Client: The target is the C-terminal domain of a GreA/GreB transcription elongation factor from Weeksellaceae: MKRADIITIIIEKQKGVIDSLKQTVERYKTASDMDEESTHDPEDFSQQTQAKDMQLRYEKTLKEAEQNLAFLEGELKTSHDKIERGALIETDQSFLFVGISVPVFIFESKEVVTFSDHAPVFQNIKRKNKGESIEVGSKSLQIIDFC

The starting design is an 80-residue minibinder: QEEELDEDDIDLLYFQVRQALDEWQAEGDGRGSEEEAMEFFREFVSIHMSEEQMRLIAEYAKDYPDEEVRRLFERYMESR

The two are predicted to dock like this:
Amino acid sequence: MKRADIITIIIEKQKGVIDSLKQTVERYKTASDMDEESTHDPEDFSQQTQAKDMQLRYEKTLKEAEQNLAFLEGELKTSHDKIERGALIETDQSFLFVGISVPVFIFESKEVVTFSDHAPVFQNIKRKNKGESIEVGSKSLQIIDFC
Amino acid sequence: QEEELDEDDIDLLYFQVRQALDEWQAEGDGRGSEEEAMEFFREFVSIHMSEEQMRLIAEYAKDYPDEEVRRLFERYMESR
């Protein structure tokens, strides 16, 4: 089924995002843990504090990304018949997935565009039905089906 | 106390721009020009980011380490 195949690819891309975030967190953790054994000049303390702040911010971002992966894995067992979080929308030119954002990819010669249910595009389209036209980015798309 | 959901959202969005840009550069035809990257970026922003999120990201742009993505945001904000 198209839905399961598409969500599987989205999961692979989300795992890539998570791996990249883990590497980013580790780099800031290493920077924040530098030289604690002697007196530091004030600039060293400031840089260490900034690295710690970034570590903590990206740890929150990583947790969010992991929650998004769990959401995607749960969506393998569901289906949708309207535009809502977790829905896959087939249009004449592309597939749209609502809930999270990963890089655009091609499935069956159509782009798969993913976006958060907090994104402005979702607010613009959430009340639309099959056969209606929607605007996504620079394109006008016609809704064919939901799944 | 008050949660700052917008800050968490913009950090993830900023990171997602890097991922999307990398995939676009690796997968697409016609890659390489700064103008094509800027066009891709404008499309990405128009789909994924609210005006409030763009304003917040612009406010924090100097703190983000990714120079290429930072320059895209800077050019975008200057052109508006």

How does it sit?

Consultant: Every structure and outcome here is a computational prediction for the interface, with nothing measured. The binder's first helix lies against the target's helices: Leu12 touches target Thr61 and Glu64, and Phe15 touches target Val17, Ser20 and Leu21. Binder Asp8, Asp11 and Glu23 form salt bridges with target Lys60, Arg57 and Lys13, respectively. From the binder's second helix, Ile47 and His48 reach Phe115 on a target strand.

Client: Which way does the binder mutation p.Asp11Glu shift predicted affinity?

Consultant: Sharply downward. Asp11 pairs with target Arg57, but with glutamate no reliable complex emerges. The charge is the same, so the extra length may be the difficulty.

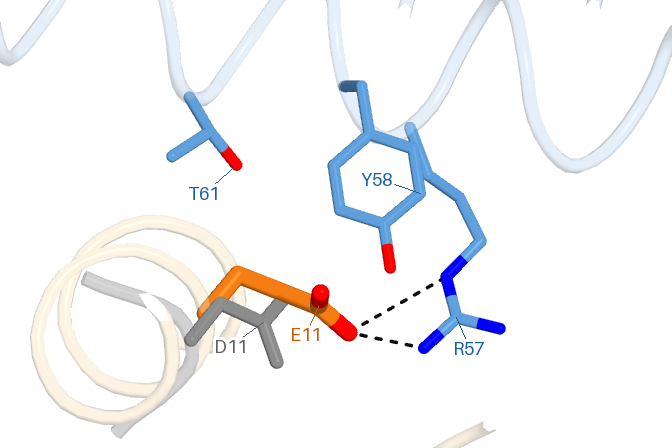
The p.Asp11Glu site with target Arg57, Tyr58 and Thr61, showing the old side chain in gray, the new in orange and target residues in blue. Each close-up shows one of several predicted models, with close polar atoms joined by dashes; some don't hold up in repeat predictions, and the text doesn't count them.

Client: Is p.Phe15His favourable for binding?

Consultant: No, it is predicted to be very unfavourable. Phenylalanine covers target Val17, Ser20 and Leu21, whereas the mutant cannot be placed with confidence. A smaller, polar ring probably suits this largely hydrophobic patch poorly.

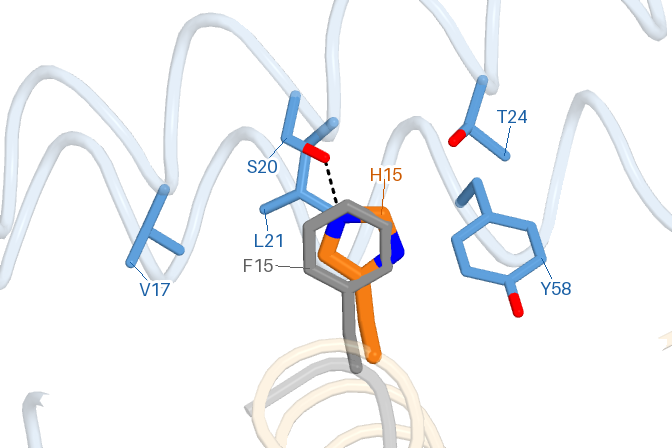
Close-up of p.Phe15His with target Val17, Ser20, Leu21, Thr24 and Tyr58.

Client: Does p.His48Gln enhance affinity over the starting design?

Consultant: Yes, modelled affinity improves, making this the best design so far. Glutamine keeps histidine's hydrogen bond to target Ser101 and its contact with Phe115, and also bonds to the target's Thr114 backbone. Its flexible amide plausibly reaches the strand more easily. Binder Asp11 also gains contact with target Tyr58 and Thr61.

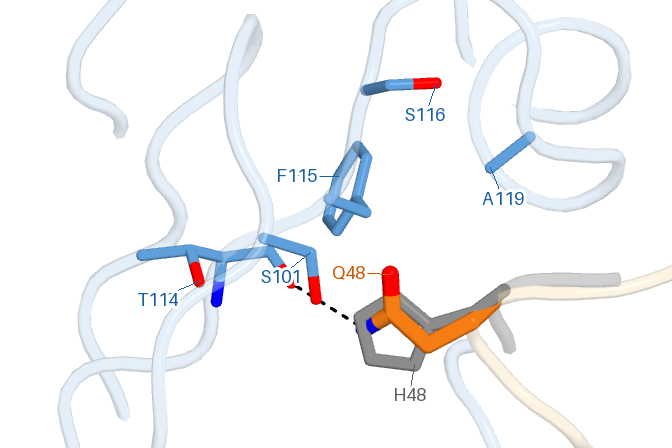
Close-up of p.His48Gln with target Ser101, Thr114, Phe115, Ser116 and Ala119.

Client: Imagine adding only p.Asp9Glu to that design. How would affinity compare?

Consultant: It is expected to be much lower. Either acid at this first-helix position sits near target Glu64, and in the mutant binder Asp8 approaches it too. Crowding of negative charges is a likely cause.

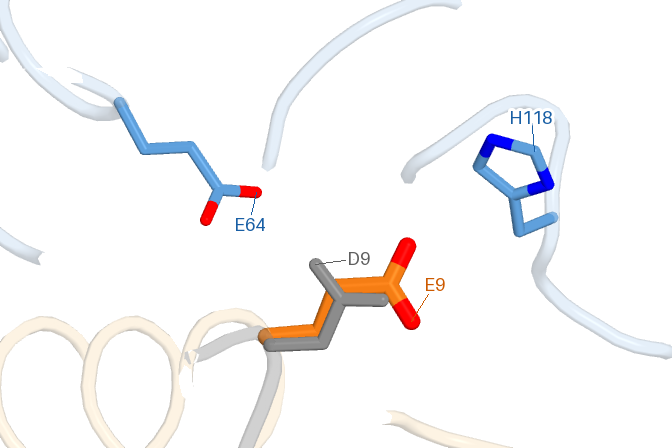
Close-up of p.Asp9Glu with target Glu64 and His118.

Client: Which way does p.Phe15His move affinity with Gln48 in place?

Consultant: The prediction falls steeply. Binder Phe15 now rests against target Ser20, Leu21, Thr24 and Tyr58, and histidine again leaves the binding mode uncertain. The patch seems to need the nonpolar ring.

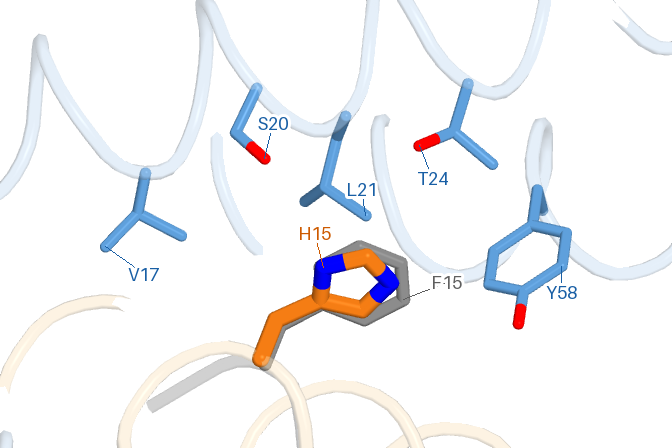
The p.Phe15His site among target Val17, Ser20, Leu21, Thr24 and Tyr58.

Client: Is p.Glu23Ser a favourable change?

Consultant: It is predicted to be neutral, and is not kept. Serine gives up the salt bridge to target Lys13 but still touches Pro103, in a target loop. Either that bridge contributes little, or new hydrogen bonds from binder Glu43 to target Ser138 compensate.

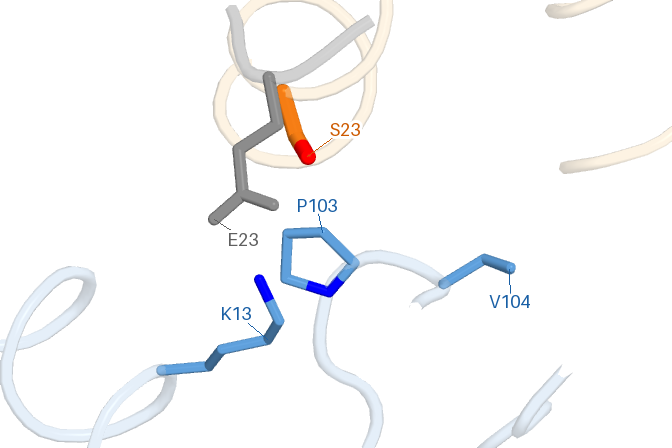
Close-up of p.Glu23Ser with target Lys13, Pro103 and Val104.

Client: Does p.Gln19Leu bind more tightly than the best design so far?

Consultant: No, computed affinity is diminished. Gln19, on the binder's first helix, hydrogen-bonds to the backbone of target Lys13 and touches Val17 and Pro103. Leucine retains only Val17, and its side chain cannot hydrogen-bond, which probably contributes.

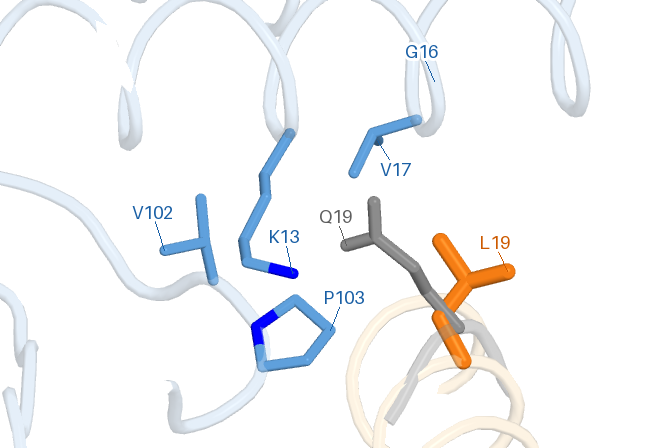
Close-up of p.Gln19Leu with target Lys13, Gly16, Val17, Val102 and Pro103.

Client: Suppose the mutant carries p.Asp8Ser + p.Asp9Glu + p.Gln19Leu. How does it compare?

Consultant: Predicted affinity is far lower. Binder residue 8 leaves target Lys60 for Thr61 and Glu64, Glu9 only grazes target Glu64 and His118, and Leu19 lacks glutamine's backbone bond. The latter two mutations each fare badly alone, so serine's own effect is unclear.

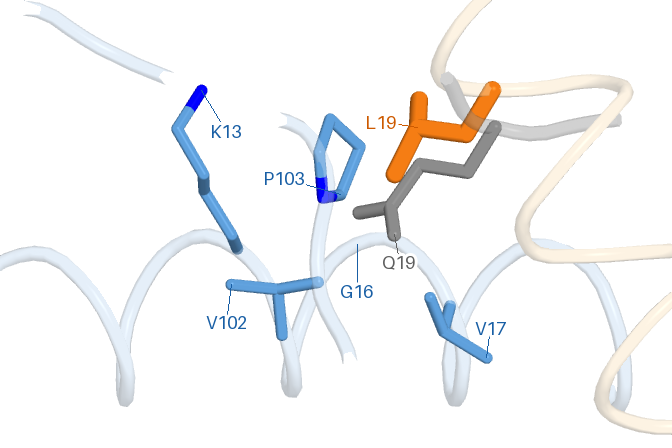
The p.Gln19Leu site in this mutant, with target Lys13, Gly16, Val17, Val102 and Pro103.

Client: What direction do you predict for p.Gln1Tyr + p.Asp9Lys + p.Met49Val?

Consultant: Upward; affinity likely rises, and all three are carried forward. Lys9 replaces a like-charge encounter with a salt bridge to target Glu64. In the binder's loops, residue 1 has no lasting target contact and residue 49 only brushes target Pro120, before or after. Lysine is the most plausible contributor, though this mutant does not isolate it.

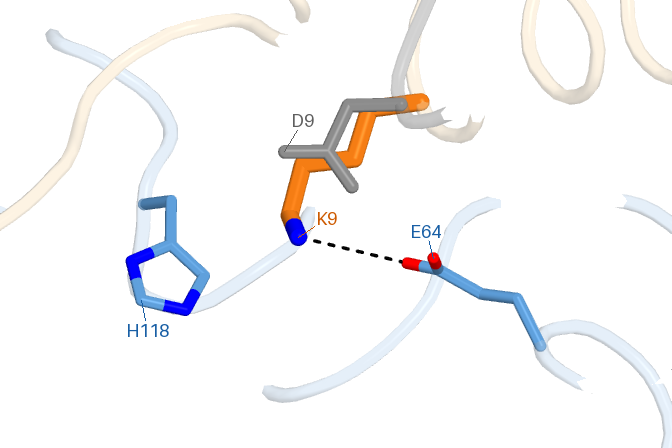
Close-up of p.Asp9Lys with target Glu64 and His118.

Client: Would p.Gln16Leu favour binding?

Consultant: No, the model strongly disfavours it. Gln16, on the binder's first helix, hydrogen-bonds to the backbone of target Ser101. Leucine spreads over that loop, from Ser101 to Pro103, but loses the bond. Broader contact apparently cannot replace a polar partner for the backbone.

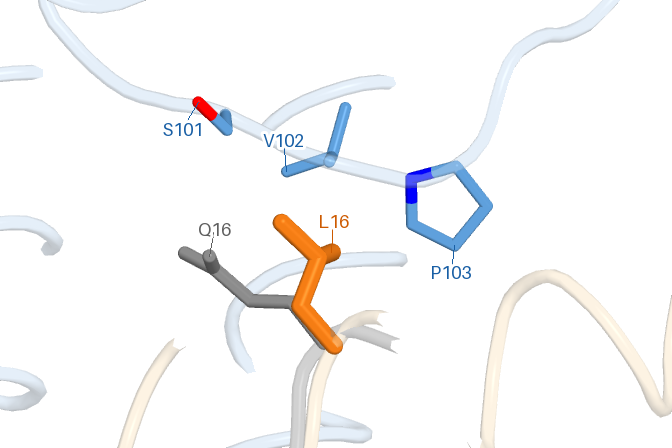
Close-up of p.Gln16Leu with target Ser101, Val102 and Pro103.

Client: Does p.Glu3Phe + p.Phe44His + p.Tyr64Glu enhance affinity?

Consultant: No, it is expected to diminish greatly. In the binder's loops, Phe3 loses glutamate's hydrogen bond to target His118, and Glu64 loses tyrosine's contact with target Tyr58. On the second helix, His44 meets target Val104, where phenylalanine only skimmed the nearby loop. Binder Ile47 and Gln48 also leave target Phe115. No single mutation can be blamed.

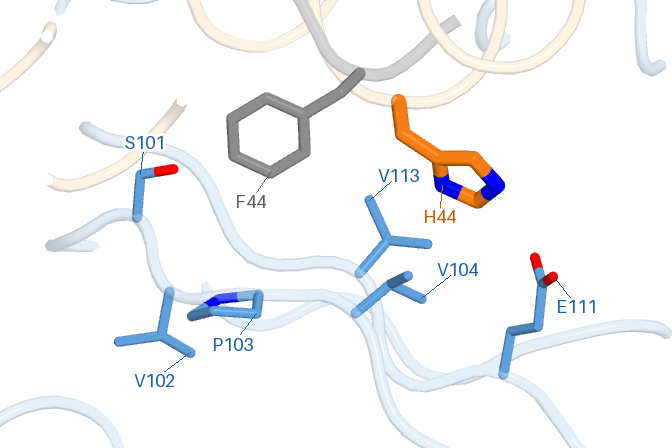
Close-up of p.Phe44His with target Ser101, Val102, Pro103, Val104, Glu111 and Val113.

Client: Picture the best design so far with just p.Ile10Leu. What happens to affinity?

Consultant: It is lower in the prediction. Neither side chain at this first-helix position holds a contact with the target. Binder Glu3 loses its hold on target His118, perhaps through an indirect shift, but local contacts do not explain the result.

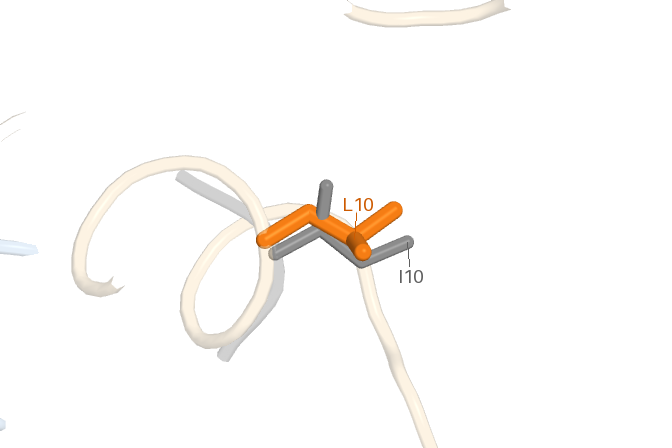
Close-up of p.Ile10Leu, with no target residue near enough to draw.

Client: Where does p.Phe15His send affinity now that Lys9 is present?

Consultant: Far down, by prediction. Phenylalanine still covers target Ser20, Leu21, Thr24 and Tyr58, and histidine once more yields no trustworthy arrangement. The changes elsewhere do not appear to relax the need for that ring.

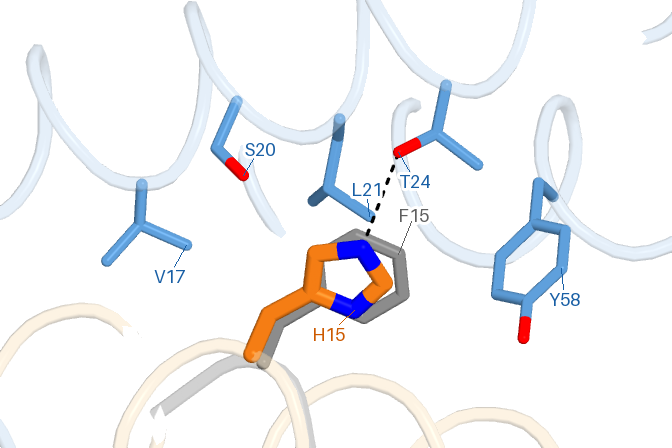
View of p.Phe15His beside target Val17, Ser20, Leu21, Thr24 and Tyr58.

Client: Is p.Leu12Asn favourable?

Consultant: No, it is computed to be highly unfavourable. Leucine sits against Thr61 on a target helix, while the asparagine mutant has no dependable docking position. A polar amide is probably costly to bury between these helices.

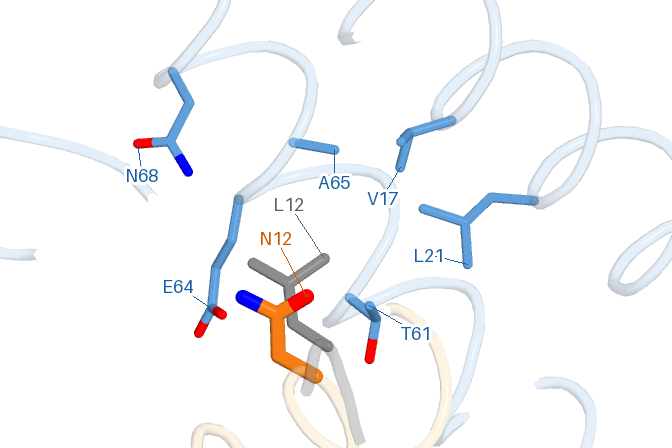
Close-up of p.Leu12Asn with target Val17, Leu21, Thr61, Glu64, Ala65 and Asn68.

Client: Does p.Ile47Gln improve on the best design so far?

Consultant: No, modelled binding weakens. Isoleucine presses against target Phe115, whereas glutamine makes only glancing contact with target Val113, Phe115, Ala119 and Val121. These are all nonpolar, so their side chains likely offer an amide little.

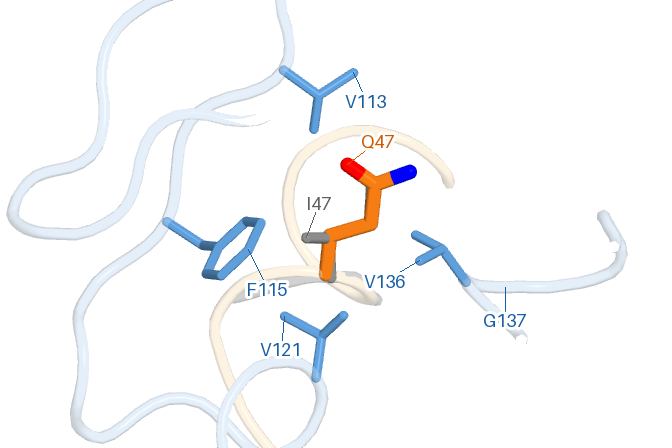
Close-up of p.Ile47Gln with target Val113, Phe115, Val121, Val136 and Gly137.

Client: How would a mutant with p.Asp11Val + p.Gln16Thr + p.Phe44His compare?

Consultant: Its expected affinity is much lower, and its placement is too uncertain to read contacts from. Valine cannot form Asp11's salt bridge to target Arg57, and threonine may be too short for Gln16's bond to the target's Ser101 backbone. Binder Phe44 has little target contact to lose. Their separate effects are unresolved.

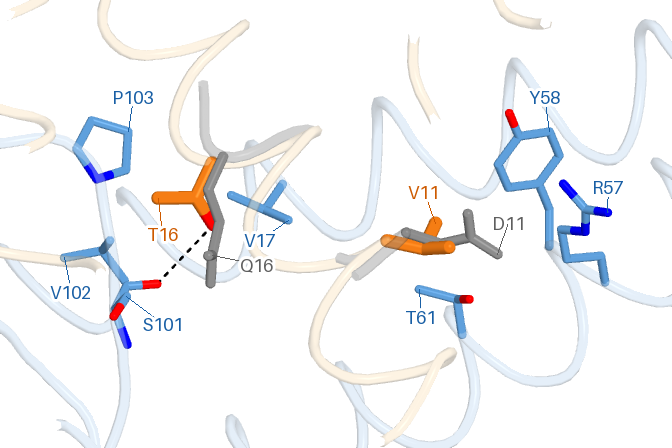
Close-up of p.Asp11Val + p.Gln16Thr with target Val17, Arg57, Tyr58, Thr61, Ser101, Val102 and Pro103.

Client: Which way does p.Tyr60Arg shift affinity?

Consultant: Upward in the prediction, so it joins the best design so far. Tyr60, on the binder's third helix, hydrogen-bonds to target Arg57. Arginine instead puts a like charge there, which does not explain a gain. However, binder Asp63 now pairs with Arg57, Leu12 reaches target Ala65, and binder Asp6 and Asp8 no longer crowd target Glu64. The benefit may come from these adjustments.

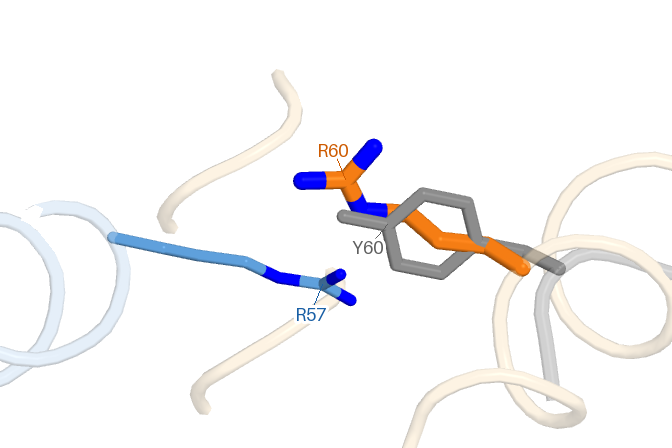
Close-up of p.Tyr60Arg with target Arg57.

Client: Is p.Ala20Leu favourable for binding?

Consultant: No, it is predicted to be markedly harmful. Both side chains touch target Pro103 from the first helix, but with leucine, binder Gln19 loses Pro103 and its bond to the target's Lys13 backbone. The added bulk probably nudges the helix out of position.

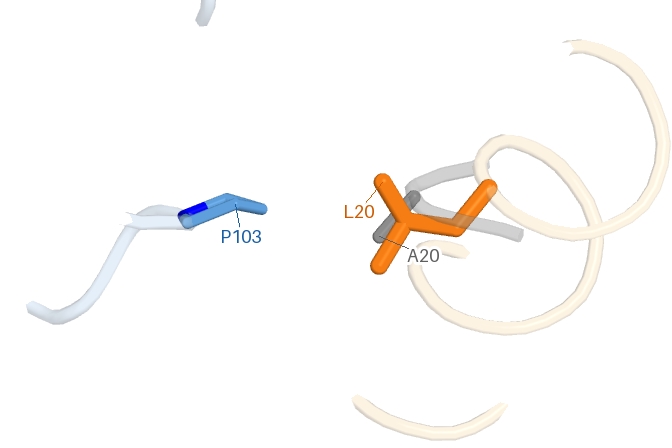
Close-up of p.Ala20Leu with target Pro103, the old binder overlaid on the new pose.

Client: Does p.Leu5Tyr + p.Asp11Glu + p.Asp63Glu show enhanced affinity?

Consultant: No, computed affinity falls a long way. Binder loop residue 5 has no stable target contact either way. Glu11 keeps the salt bridge to target Arg57, but Glu63 largely loses its own, and binder Glu3 leaves target His118. Longer acids may fit poorly around Arg57, consistent with p.Asp11Glu alone, though the mutations cannot be separated here.

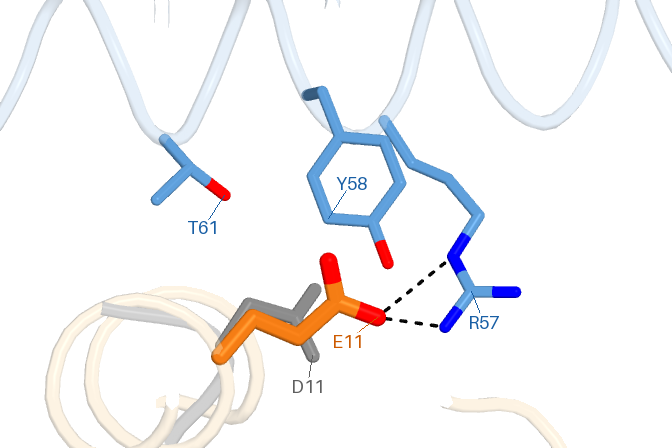
View of p.Asp11Glu beside target Arg57, Tyr58 and Thr61.

Client: Which design comes out best overall?

Consultant: The one carrying p.Gln1Tyr + p.Asp9Lys + p.His48Gln + p.Met49Val + p.Tyr60Arg. It has a confidently modelled interface and is predicted to bind far better than the starting design. Its sequence is: YEEELDEDKIDLLYFQVRQALDEWQAEGDGRGSEEEAMEFFREFVSIQVSEEQMRLIAERAKDYPDEEVRRLFERYMESR

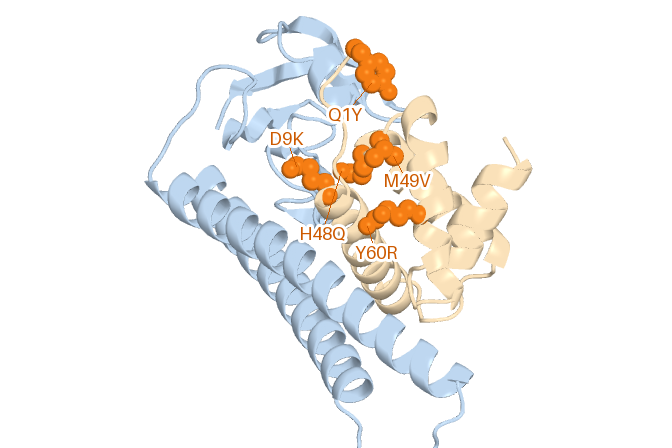
The whole final complex, with the target in pale blue, the binder in pale orange and side chains differing from the start as orange spheres.

Client: What does this target want from a binder?

Consultant: The predictions favour nonpolar side chains at the main packing sites: Phe15 against target Leu21 and Tyr58, Leu12 against target Thr61 and Ala65, and Ile47 against target Val113 and Phe115. A small residue, Ala20, suits the spot facing target Pro103.

They also favour glutamines where the target offers backbone: binder Gln16, Gln19 and Gln48 bond to target Ser101, Lys13 and Thr114, respectively. For charge, they favour short acids at binder positions 11 and 63 beside target Arg57, and probably lysine at 9 opposite target Glu64. Arg60 is preferred to tyrosine, apparently indirectly, while the acid at binder position 23 seems dispensable.

They disfavour polar replacements at binder positions 12, 15 and 47, leucine at 16, 19 or 20, and glutamate at 9 or 11. Even away from the target, isoleucine is predicted to serve better than leucine at binder position 10.